Researcher: A lone cysteine sits on a strand of our target, primosomal replication protein N, in a site that mixes hydrophobic side chains with glutamates.

The target sequence is: MNKVHLTAQVVECKPLRYTPAGIPVLELALAHESELIEGGRPRRVEMLVNAVVVGDLAGRLEREALGRSIRIEGFLAPTRKGSSRLRLHIQQAAIAREGDEGGPAGQPQV

The starting nanobody is: EVQLLESGGGEVQPGGSLRLSCAASGFRLSLALMSWYRQAPGKQREWVSTIRFFDEIEYAESVKGRFTISRDNAKNTLYLQMSSLRAEDTAVYYCATARANIRVSRHEIPMDYWGQGTLVTVKP

Structure prediction before any mutation:
């Protein structure tokens, strides 16, 4: 089993690129912050995650996801064979509902 | 509230060195793109250096080999180590950060928050 669930903000997208077969590929940087319980104690997690998405989802995320929080399902793999650096491969994503998506984003009228 | 506070400016002889600091609050510097800019009197603000996500670093051609950008994530502080200073380096130096809404690989990233600046004067 190699499955990851993560909610993170998309802080960077690279330009959409294509494989030789014409399949879209989007590389993303994700920022995650949370407080978790580890060993019975609270722990704050702050991390950047290198991510990639392939296929039709790449096009959608390229258009819609930058600066937004997304809820991700995917798997981890090395950035290249033999590397200890990991990349999150996004298989499913939903743009998380922001509190005021029907009004001004993040800055409601006060 | 995002705040950026530069320090470390001053007068220096040609060939000298200074280290600028930028204390950040209201966000985690480790999760942000950070840049240095400078503005000489009567000129447009110009880009100096950026430290990107995953510590990708870029410099303006005019400062390569002389300036080093770095950060201390535990202190939430950005640095610019300047050496071999020249008269044309005289300017107010600003640190800046972009929100998470940037696209790829450009040193001309629109910055959302700016510090008040610190003056660096290189004597003739």
């Amino acid at each position: 089993m190699n499955k990851v669930h993560l909610t993170a903000q998309v802080v960077e997208c690279k330009p959409l690129r294509y494989t030789p077969a014409g399949i879209p590929v989007l590389e993303l940087a994700l920022a995650h912050e949370s407080e978790l319980i580890e060993g019975g104690r609270p722990r704050r997690v702050e991390m950047l995650v290198n991510a990639v998405v392939v296929g039709d989802l790449a096009g959608r995320l390229e258009r819609e996801a930058l600066g937004r929080s997304i809820r991700i399902e995917g798997f981890l793999a090395p950035t290249r064979k033999g590397s200890s650096r990991l990349r999150l491969h996004i298989q499913q994503a939903a743009i998380a509902r922001e509190g005021d998506e029907g009004g001004p984003a993040g800055q409601p009228q006060v | 509230e995002v705040q950026l506070l530069e320090s470390g400016g001053g007068e220096v002889q040609p060939g000298g060195s200074l280290r600028l600091s930028c204390a950040a609050s209201g966000f985690r510097l480790s999760l942000a793109l950070m840049s240095w800019y400078r503005q000489a009197p009567g000129k447009q603000r110009e880009w100096v250096s950026t430290i990107r996500f995953f510590d990708e670093i870029e410099y303006a051609e005019s400062v390569k080999g002389r300036f080093t950008i770095s950060r201390d994530n535990a202190k939430n502080t950005l640095y610019l180590q300047m050496s071999s200073l020249r008269a044309e380096d005289t300017a107010v130096y600003y640190c800046a950060t972009a929100r998470a809404n940037i696209r790829v690989s450009r040193h001309e990233i629109p910055m959302d928050y700016w510090g008040q600046g610190t003056l660096v004067t290189v004597k003739p």

How should I read the trials?

Modeller: Every structure and effect on binding here is a prediction, presumably a reasonable guess, and none is measured. Each trial makes replacements in the nanobody and is compared with the template, the best design so far. Numbering is sequential along each chain, with no antibody scheme.

Researcher: What happens with F to Y at position 54, in CDR2, and V to I at position 104, in CDR3?

Modeller: The pair is predicted to impair binding greatly. F54 rests against target A29, L48, V49 and N50, while V104 touches target K14 and forms a backbone hydrogen bond with C13. A hydroxyl may suit F54's largely nonpolar patch poorly, but the variant has no reliable pose to inspect.

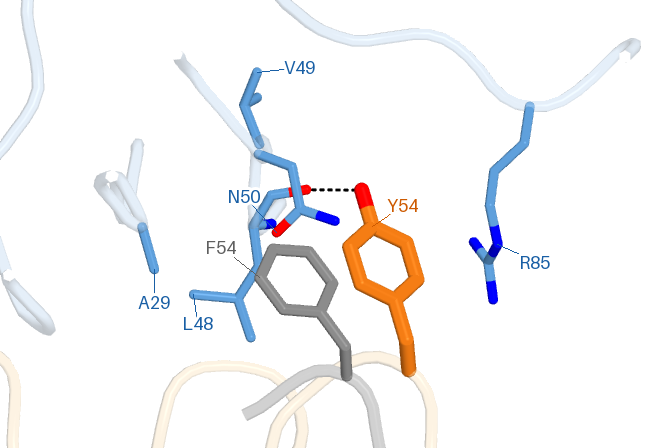
F to Y at position 54 near target A29, L48, V49 and N50, with the old side chain gray, the new one orange and target residues blue. Throughout, dashed lines are the polar contacts of just the one model drawn; some don't hold up in repeat predictions, and the text doesn't count them.

Researcher: And L to F at position 31, in CDR1, with R to S at position 103, in CDR3?

Modeller: That is computed to be very unfavorable. L31 nestles among target E33, E46, M47 and L48, and R103 forms a salt bridge with target E62. The new contacts are uncertain, though a ring may be too bulky and serine has no charge.

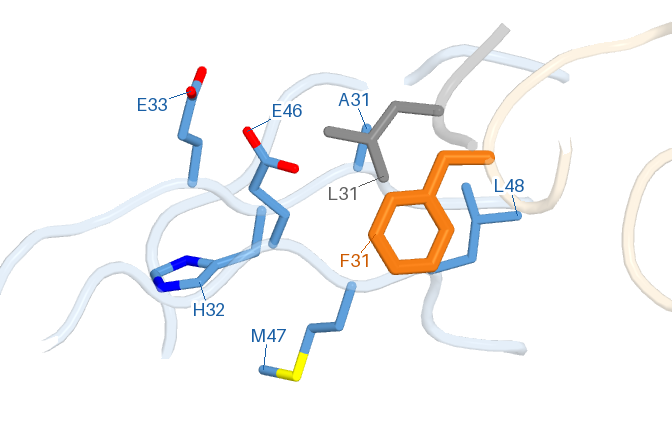
L to F at position 31, beside target E33, E46, M47 and L48.

Researcher: What about R to T at both position 28, in CDR1, and position 99, in CDR3?

Modeller: They are predicted to destabilize the complex severely, leaving no trustworthy placement. R28 makes a salt bridge with target E46, whereas R99 only grazes target Q107, so losing the first charge plausibly matters more.

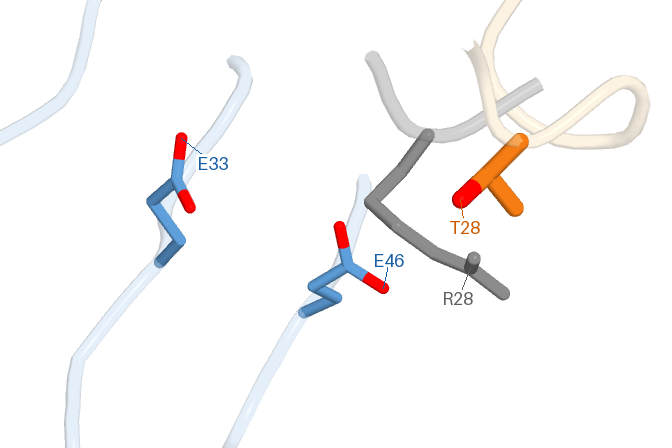
R to T at position 28, with target E33 and E46.

Researcher: How does F to L at position 54 fare with V to Q at position 104?

Modeller: Predicted binding is greatly impaired, and the pose is unresolved. Leucine offers less surface to the patch around target L48, and glutamine puts a polar group where valine meets target K14. Either could be responsible.

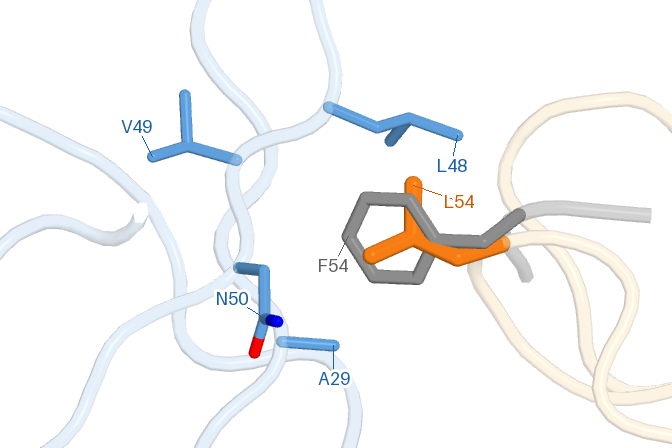
F to L at position 54, facing target A29, L48, V49 and N50.

Researcher: What of F to Y at position 53, in CDR2, and I to R at position 102, in CDR3?

Modeller: This pair is predicted to improve binding, and both enter the template. Y53 keeps phenylalanine's contacts with target V11, E12 and L48, adds A29, and hydrogen bonds to the V11 backbone. Where I102 only skims the surface, R102 lies against target L66 and engages E62 through a salt bridge and a hydrogen bond to its backbone.

CDR3 also adjusts. N101 gains backbone hydrogen bonds with target V11 and C13, and A100 reaches target L66, while R103 gives up its salt bridge and V104 its backbone bond. Neither replacement can take sole credit.

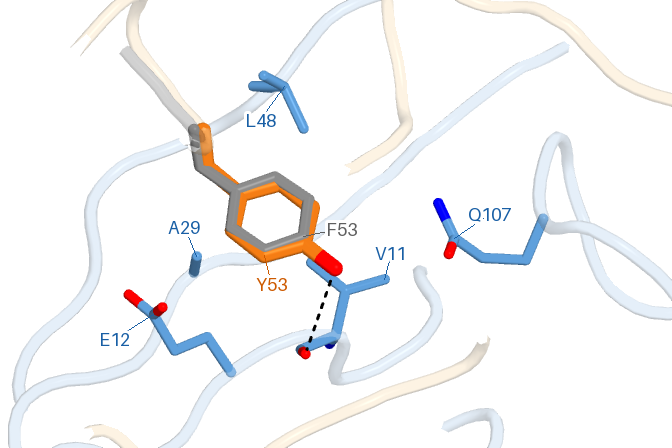
F to Y at position 53, near target V11, E12, A29 and L48.

Researcher: And L to D at position 31 with R to F at position 99?

Modeller: The computed effect is strongly unfavorable, with no dependable pose. In this template L31 also touches target A31, and R99 meets target V110. Aspartate would bring negative charge close to target E33 and E46, which probably repel it.

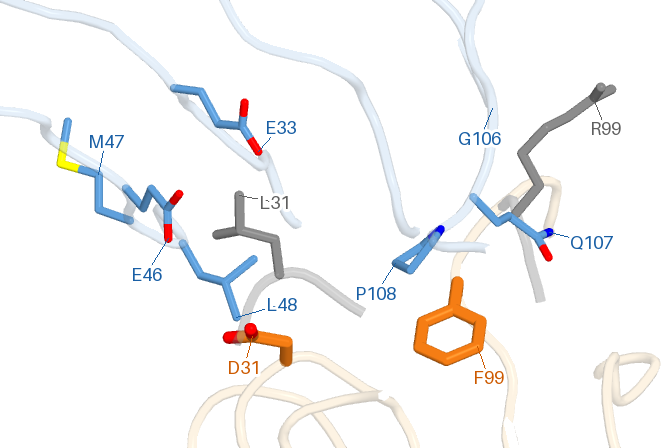
L to D at position 31 and R to F at position 99, with target E33, E46, L48 and Q107.

Researcher: What about L to Y at position 31 and R to N at position 103?

Modeller: They are predicted to destabilize the complex greatly. R103 now lies along target E12 and K14, its backbone bonded to C13. The variant cannot be placed reliably, but tyrosine may crowd leucine's niche, and asparagine would cover less surface than arginine.

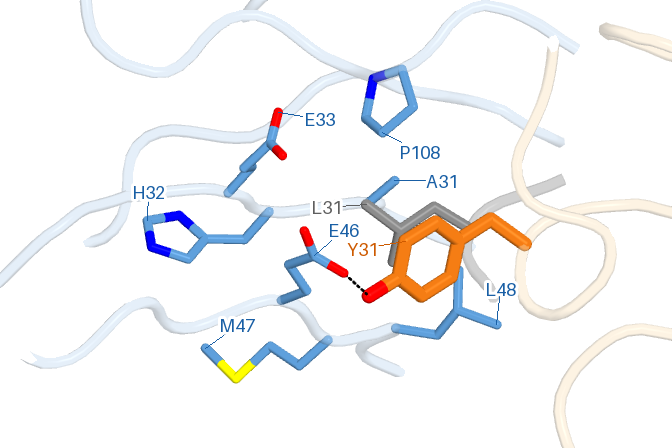
L to Y at position 31, among target A31, E33, E46, M47 and L48.

Researcher: How about R to I at position 28 with L to N at position 31?

Modeller: Binding is predicted to be severely impaired, and the new geometry is uncertain. Isoleucine cannot form the salt bridge to target E46, and asparagine is presumably too polar to replace leucine against target M47 and L48.

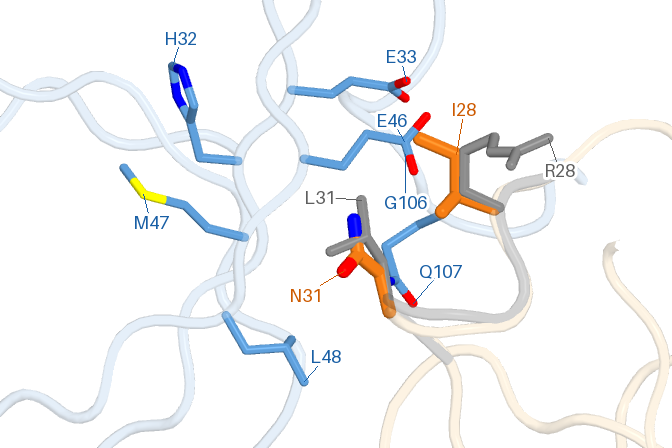
R to I at position 28 and L to N at position 31, laid onto the template's pose near target E33, E46, M47 and L48.

Researcher: And F to T at position 27 with S to Y at position 30, both in CDR1?

Modeller: These are computed to be highly unfavorable, and no convincing pose emerges. S30 hydrogen bonds to target E46, where tyrosine may not fit. F27 has no consistent target contact, though it might support the loop's shape.

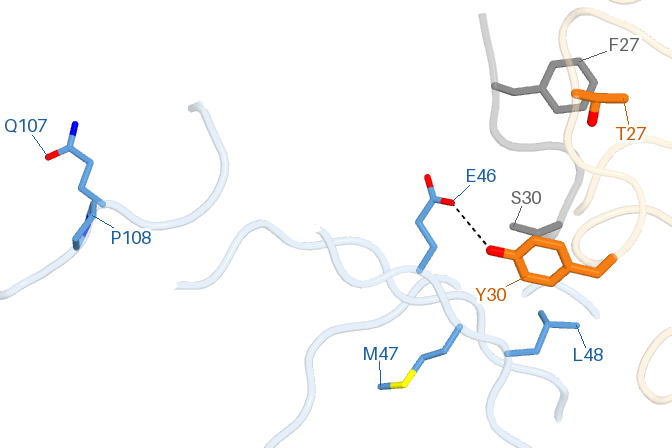
F to T at position 27 and S to Y at position 30, near target E46, M47 and L48.

Researcher: What follows from R to H at position 28 and Y to L at position 53?

Modeller: The pair is predicted to impair binding. H28 hydrogen bonds to target E33 and E46, but the salt bridge disappears, as does the bond from binder S30. L53 still touches target V11, E12 and L48, yet loses A29 and the V11 hydrogen bond. Histidine's new bonds apparently do not compensate.

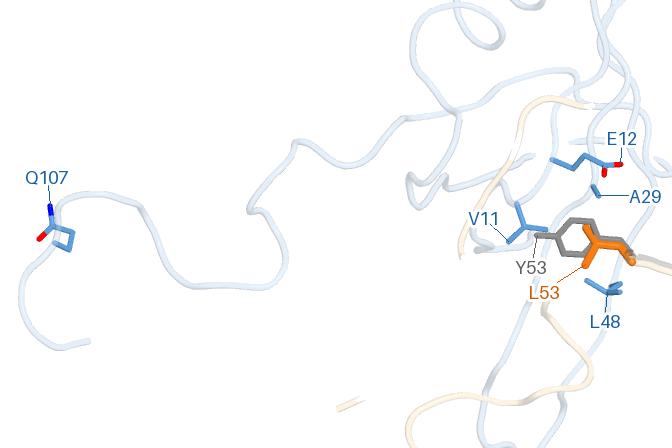
Y to L at position 53, beside target V11, E12, A29 and L48.

Researcher: And R to F at position 28 with N to Y at position 101, in CDR3?

Modeller: A large destabilization of the complex is predicted. F28 leans on target E33 and E46 without a salt bridge. Y101 keeps both backbone bonds and adds packing and a hydrogen bond with target E12, but Y53 loses its bond to target V11, and L31 its contact with target E33. The lost charge pairing may outweigh the additions.

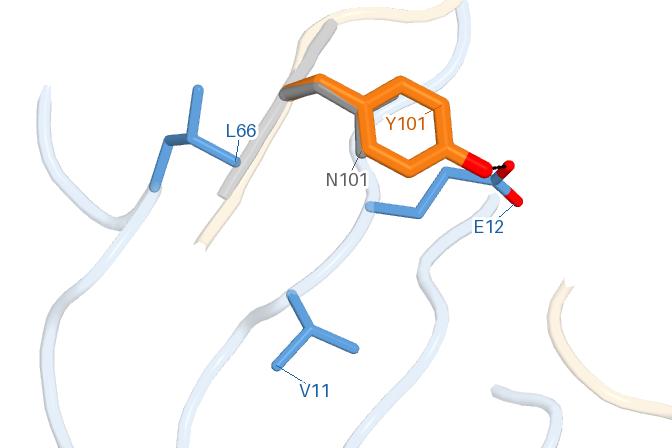
N to Y at position 101, with target V11, E12 and L66.

Researcher: What about Y to L at position 53 with R to N at position 102?

Modeller: That is computed to be very unfavorable. L53 again loses target A29 and the V11 bond, while N102 lets go of target E62 and only brushes C13 and L66. Binder R103 also loses its backbone bond to target C13, suggesting that R102 helps seat the loop.

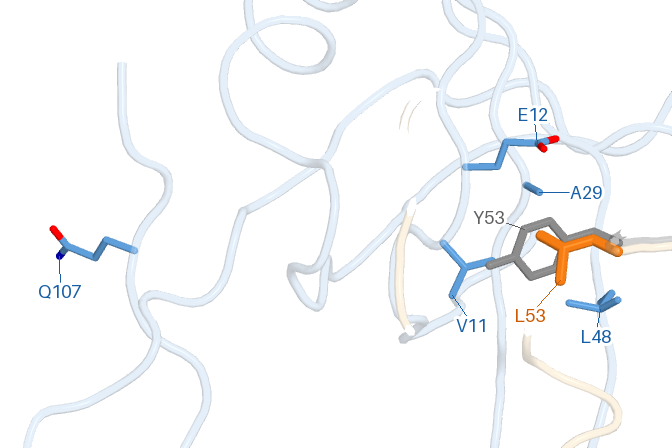
Y to L at position 53, facing target V11, E12, A29 and L48.

Researcher: How does L to I at position 31 fare with R to Y at position 103?

Modeller: Together they are predicted to stabilize the complex, and this becomes the template. I31 retains leucine's contacts, adding target G106 and a backbone hydrogen bond to Q107. Y103, like arginine, lies on target E12 and K14 and bonds to the C13 backbone. Elsewhere N101 gains a hydrogen bond to target E12, while Y53 loses its own to target V11. The new ring may cover that surface better, but its contribution is not isolated.

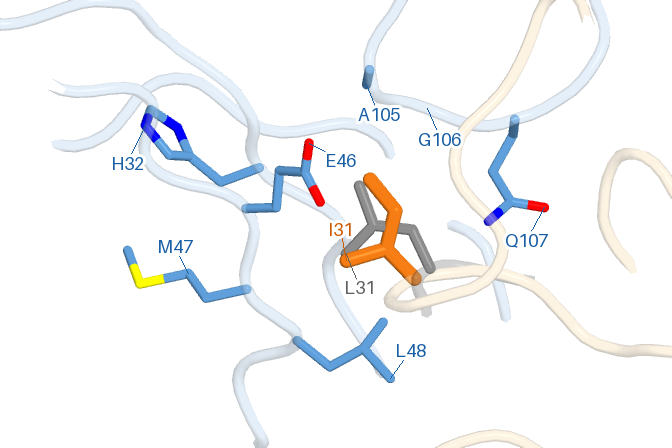
L to I at position 31, near target E46, M47, L48, G106 and Q107.

Researcher: And I to L at position 31 with R to P at position 106, in CDR3?

Modeller: This is computed to be favorable, so the template takes both. L31 keeps target E33, E46, M47 and L48 but drops A31, G106 and Q107. Y53 regains target A29, and S30 loses its bond to target E46. The contacts do not readily explain the gain. Neither residue at position 106 steadily touches the target, though proline might stiffen the loop.

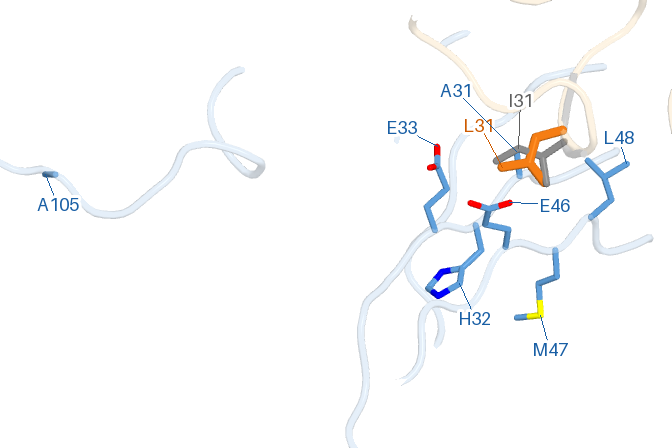
I to L at position 31, among target A31, E33, E46, M47 and L48.

Researcher: What of L to D at position 31 with Y to F at position 53?

Modeller: They are predicted to impair binding sharply. D31 keeps only a faint contact with target L48, consistent with an acid avoiding the nearby glutamates. F53 no longer reaches target A29, and N101 loses its hydrogen bond to target E12.

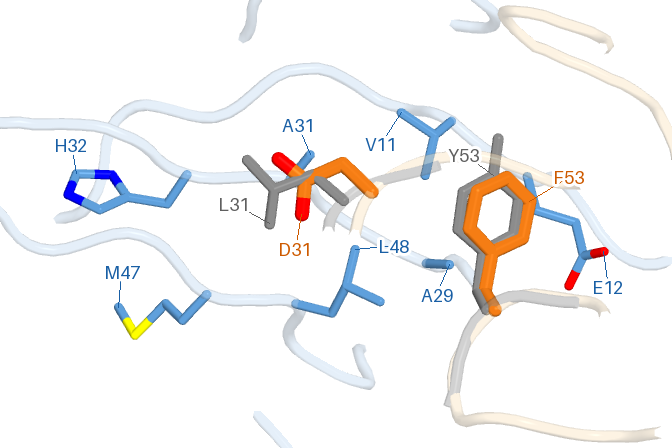
L to D at position 31 and Y to F at position 53, with target V11, E12, A29, M47 and L48.

Researcher: How about L to Y at position 33, in CDR1, and N to W at position 101?

Modeller: The complex is predicted to be greatly destabilized. L33 grazes target E12, whereas Y33 makes no lasting contact. W101 preserves asparagine's hydrogen bonding partners and packs against target E12. S30 regains target E46, but F54 loses target A29. These small shifts hardly explain the result, though added bulk may strain the loops.

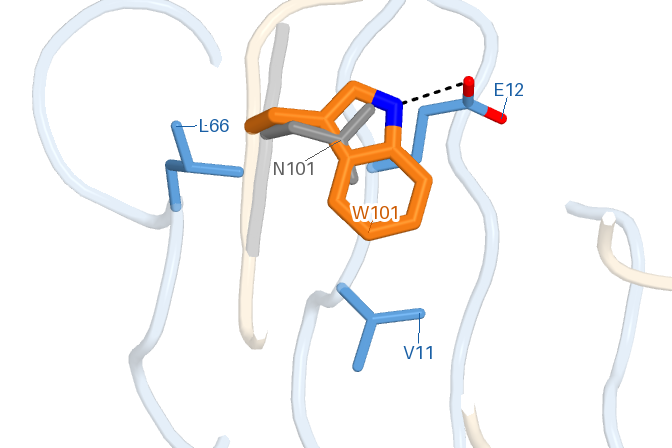
N to W at position 101, beside target V11, E12 and L66.

Researcher: And R to S at position 28 with Y to L at position 103?

Modeller: The computed outcome is strongly unfavorable. S28 offers target E46 a hydrogen bond in place of a salt bridge. L103 keeps tyrosine's partners with a smaller surface, and Y53 slips off target A29. The missing charge is a likely contributor.

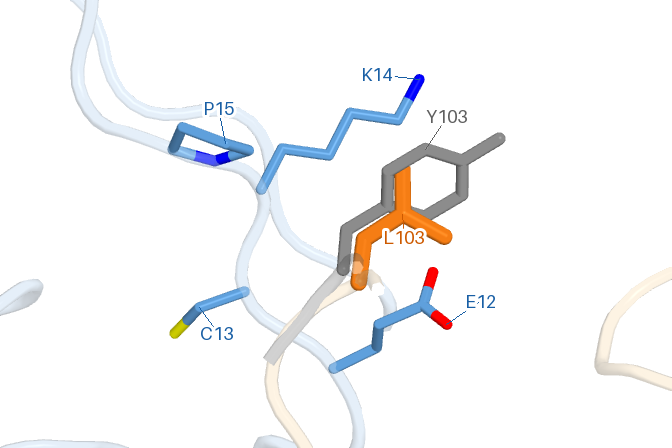
Y to L at position 103, along target E12, C13, K14 and P15.

Researcher: What about L to N at position 31 with Y to L at position 103?

Modeller: Predicted binding is severely impaired, with no credible pose. Asparagine probably sacrifices the hydrophobic fit against target M47 and L48, and removing the ring beside target K14 may add to the cost.

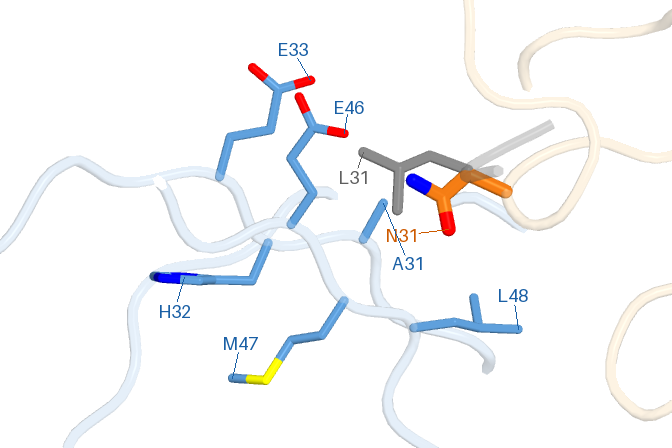
L to N at position 31, near target E33, E46, M47 and L48.

Researcher: Which design is best overall?

Modeller: The current template, which is computed to be far more favorable than the start. It carries Y53, R102, Y103 and P106, with leucine restored at position 31.

Its sequence is: EVQLLESGGGEVQPGGSLRLSCAASGFRLSLALMSWYRQAPGKQREWVSTIRYFDEIEYAESVKGRFTISRDNAKNTLYLQMSSLRAEDTAVYYCATARANRYVSPHEIPMDYWGQGTLVTVKP

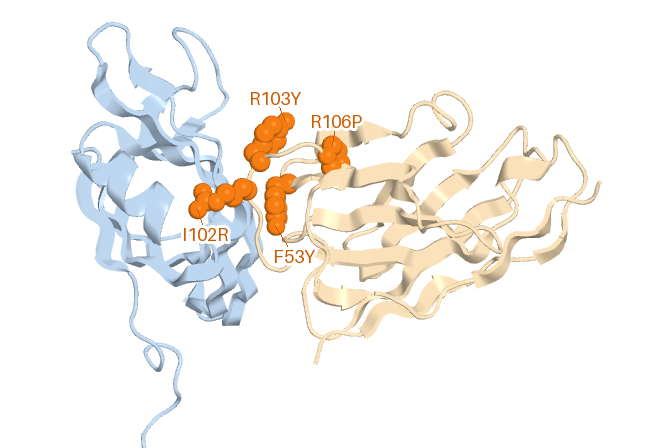
The whole final complex, with the target pale blue, the binder pale orange and side chains that differ from the start as orange spheres.

Researcher: So what does this target want from a binder?

Modeller: The predictions favor a hydrophobic center flanked by positive charges. Binder L31, Y53 and F54 gather around target L48, while binder R28, R52 and R102 pair with target E46, E12 and E62, respectively. In CDR3, the backbones of N101 and Y103 bond to the target strand carrying V11 and C13, with tyrosine covering E12 and K14.

Because replacements come in pairs, individual preferences remain inferences. The predictions favor leucine or isoleucine at position 31, aromatic rings at 53, 54 and 103, arginine at 28 and 102, and possibly proline at 106. They argue against acidic, polar or aromatic residues at 31, a hydroxyl on the ring at 54, bulky rings at 101, and giving up the charge at 28.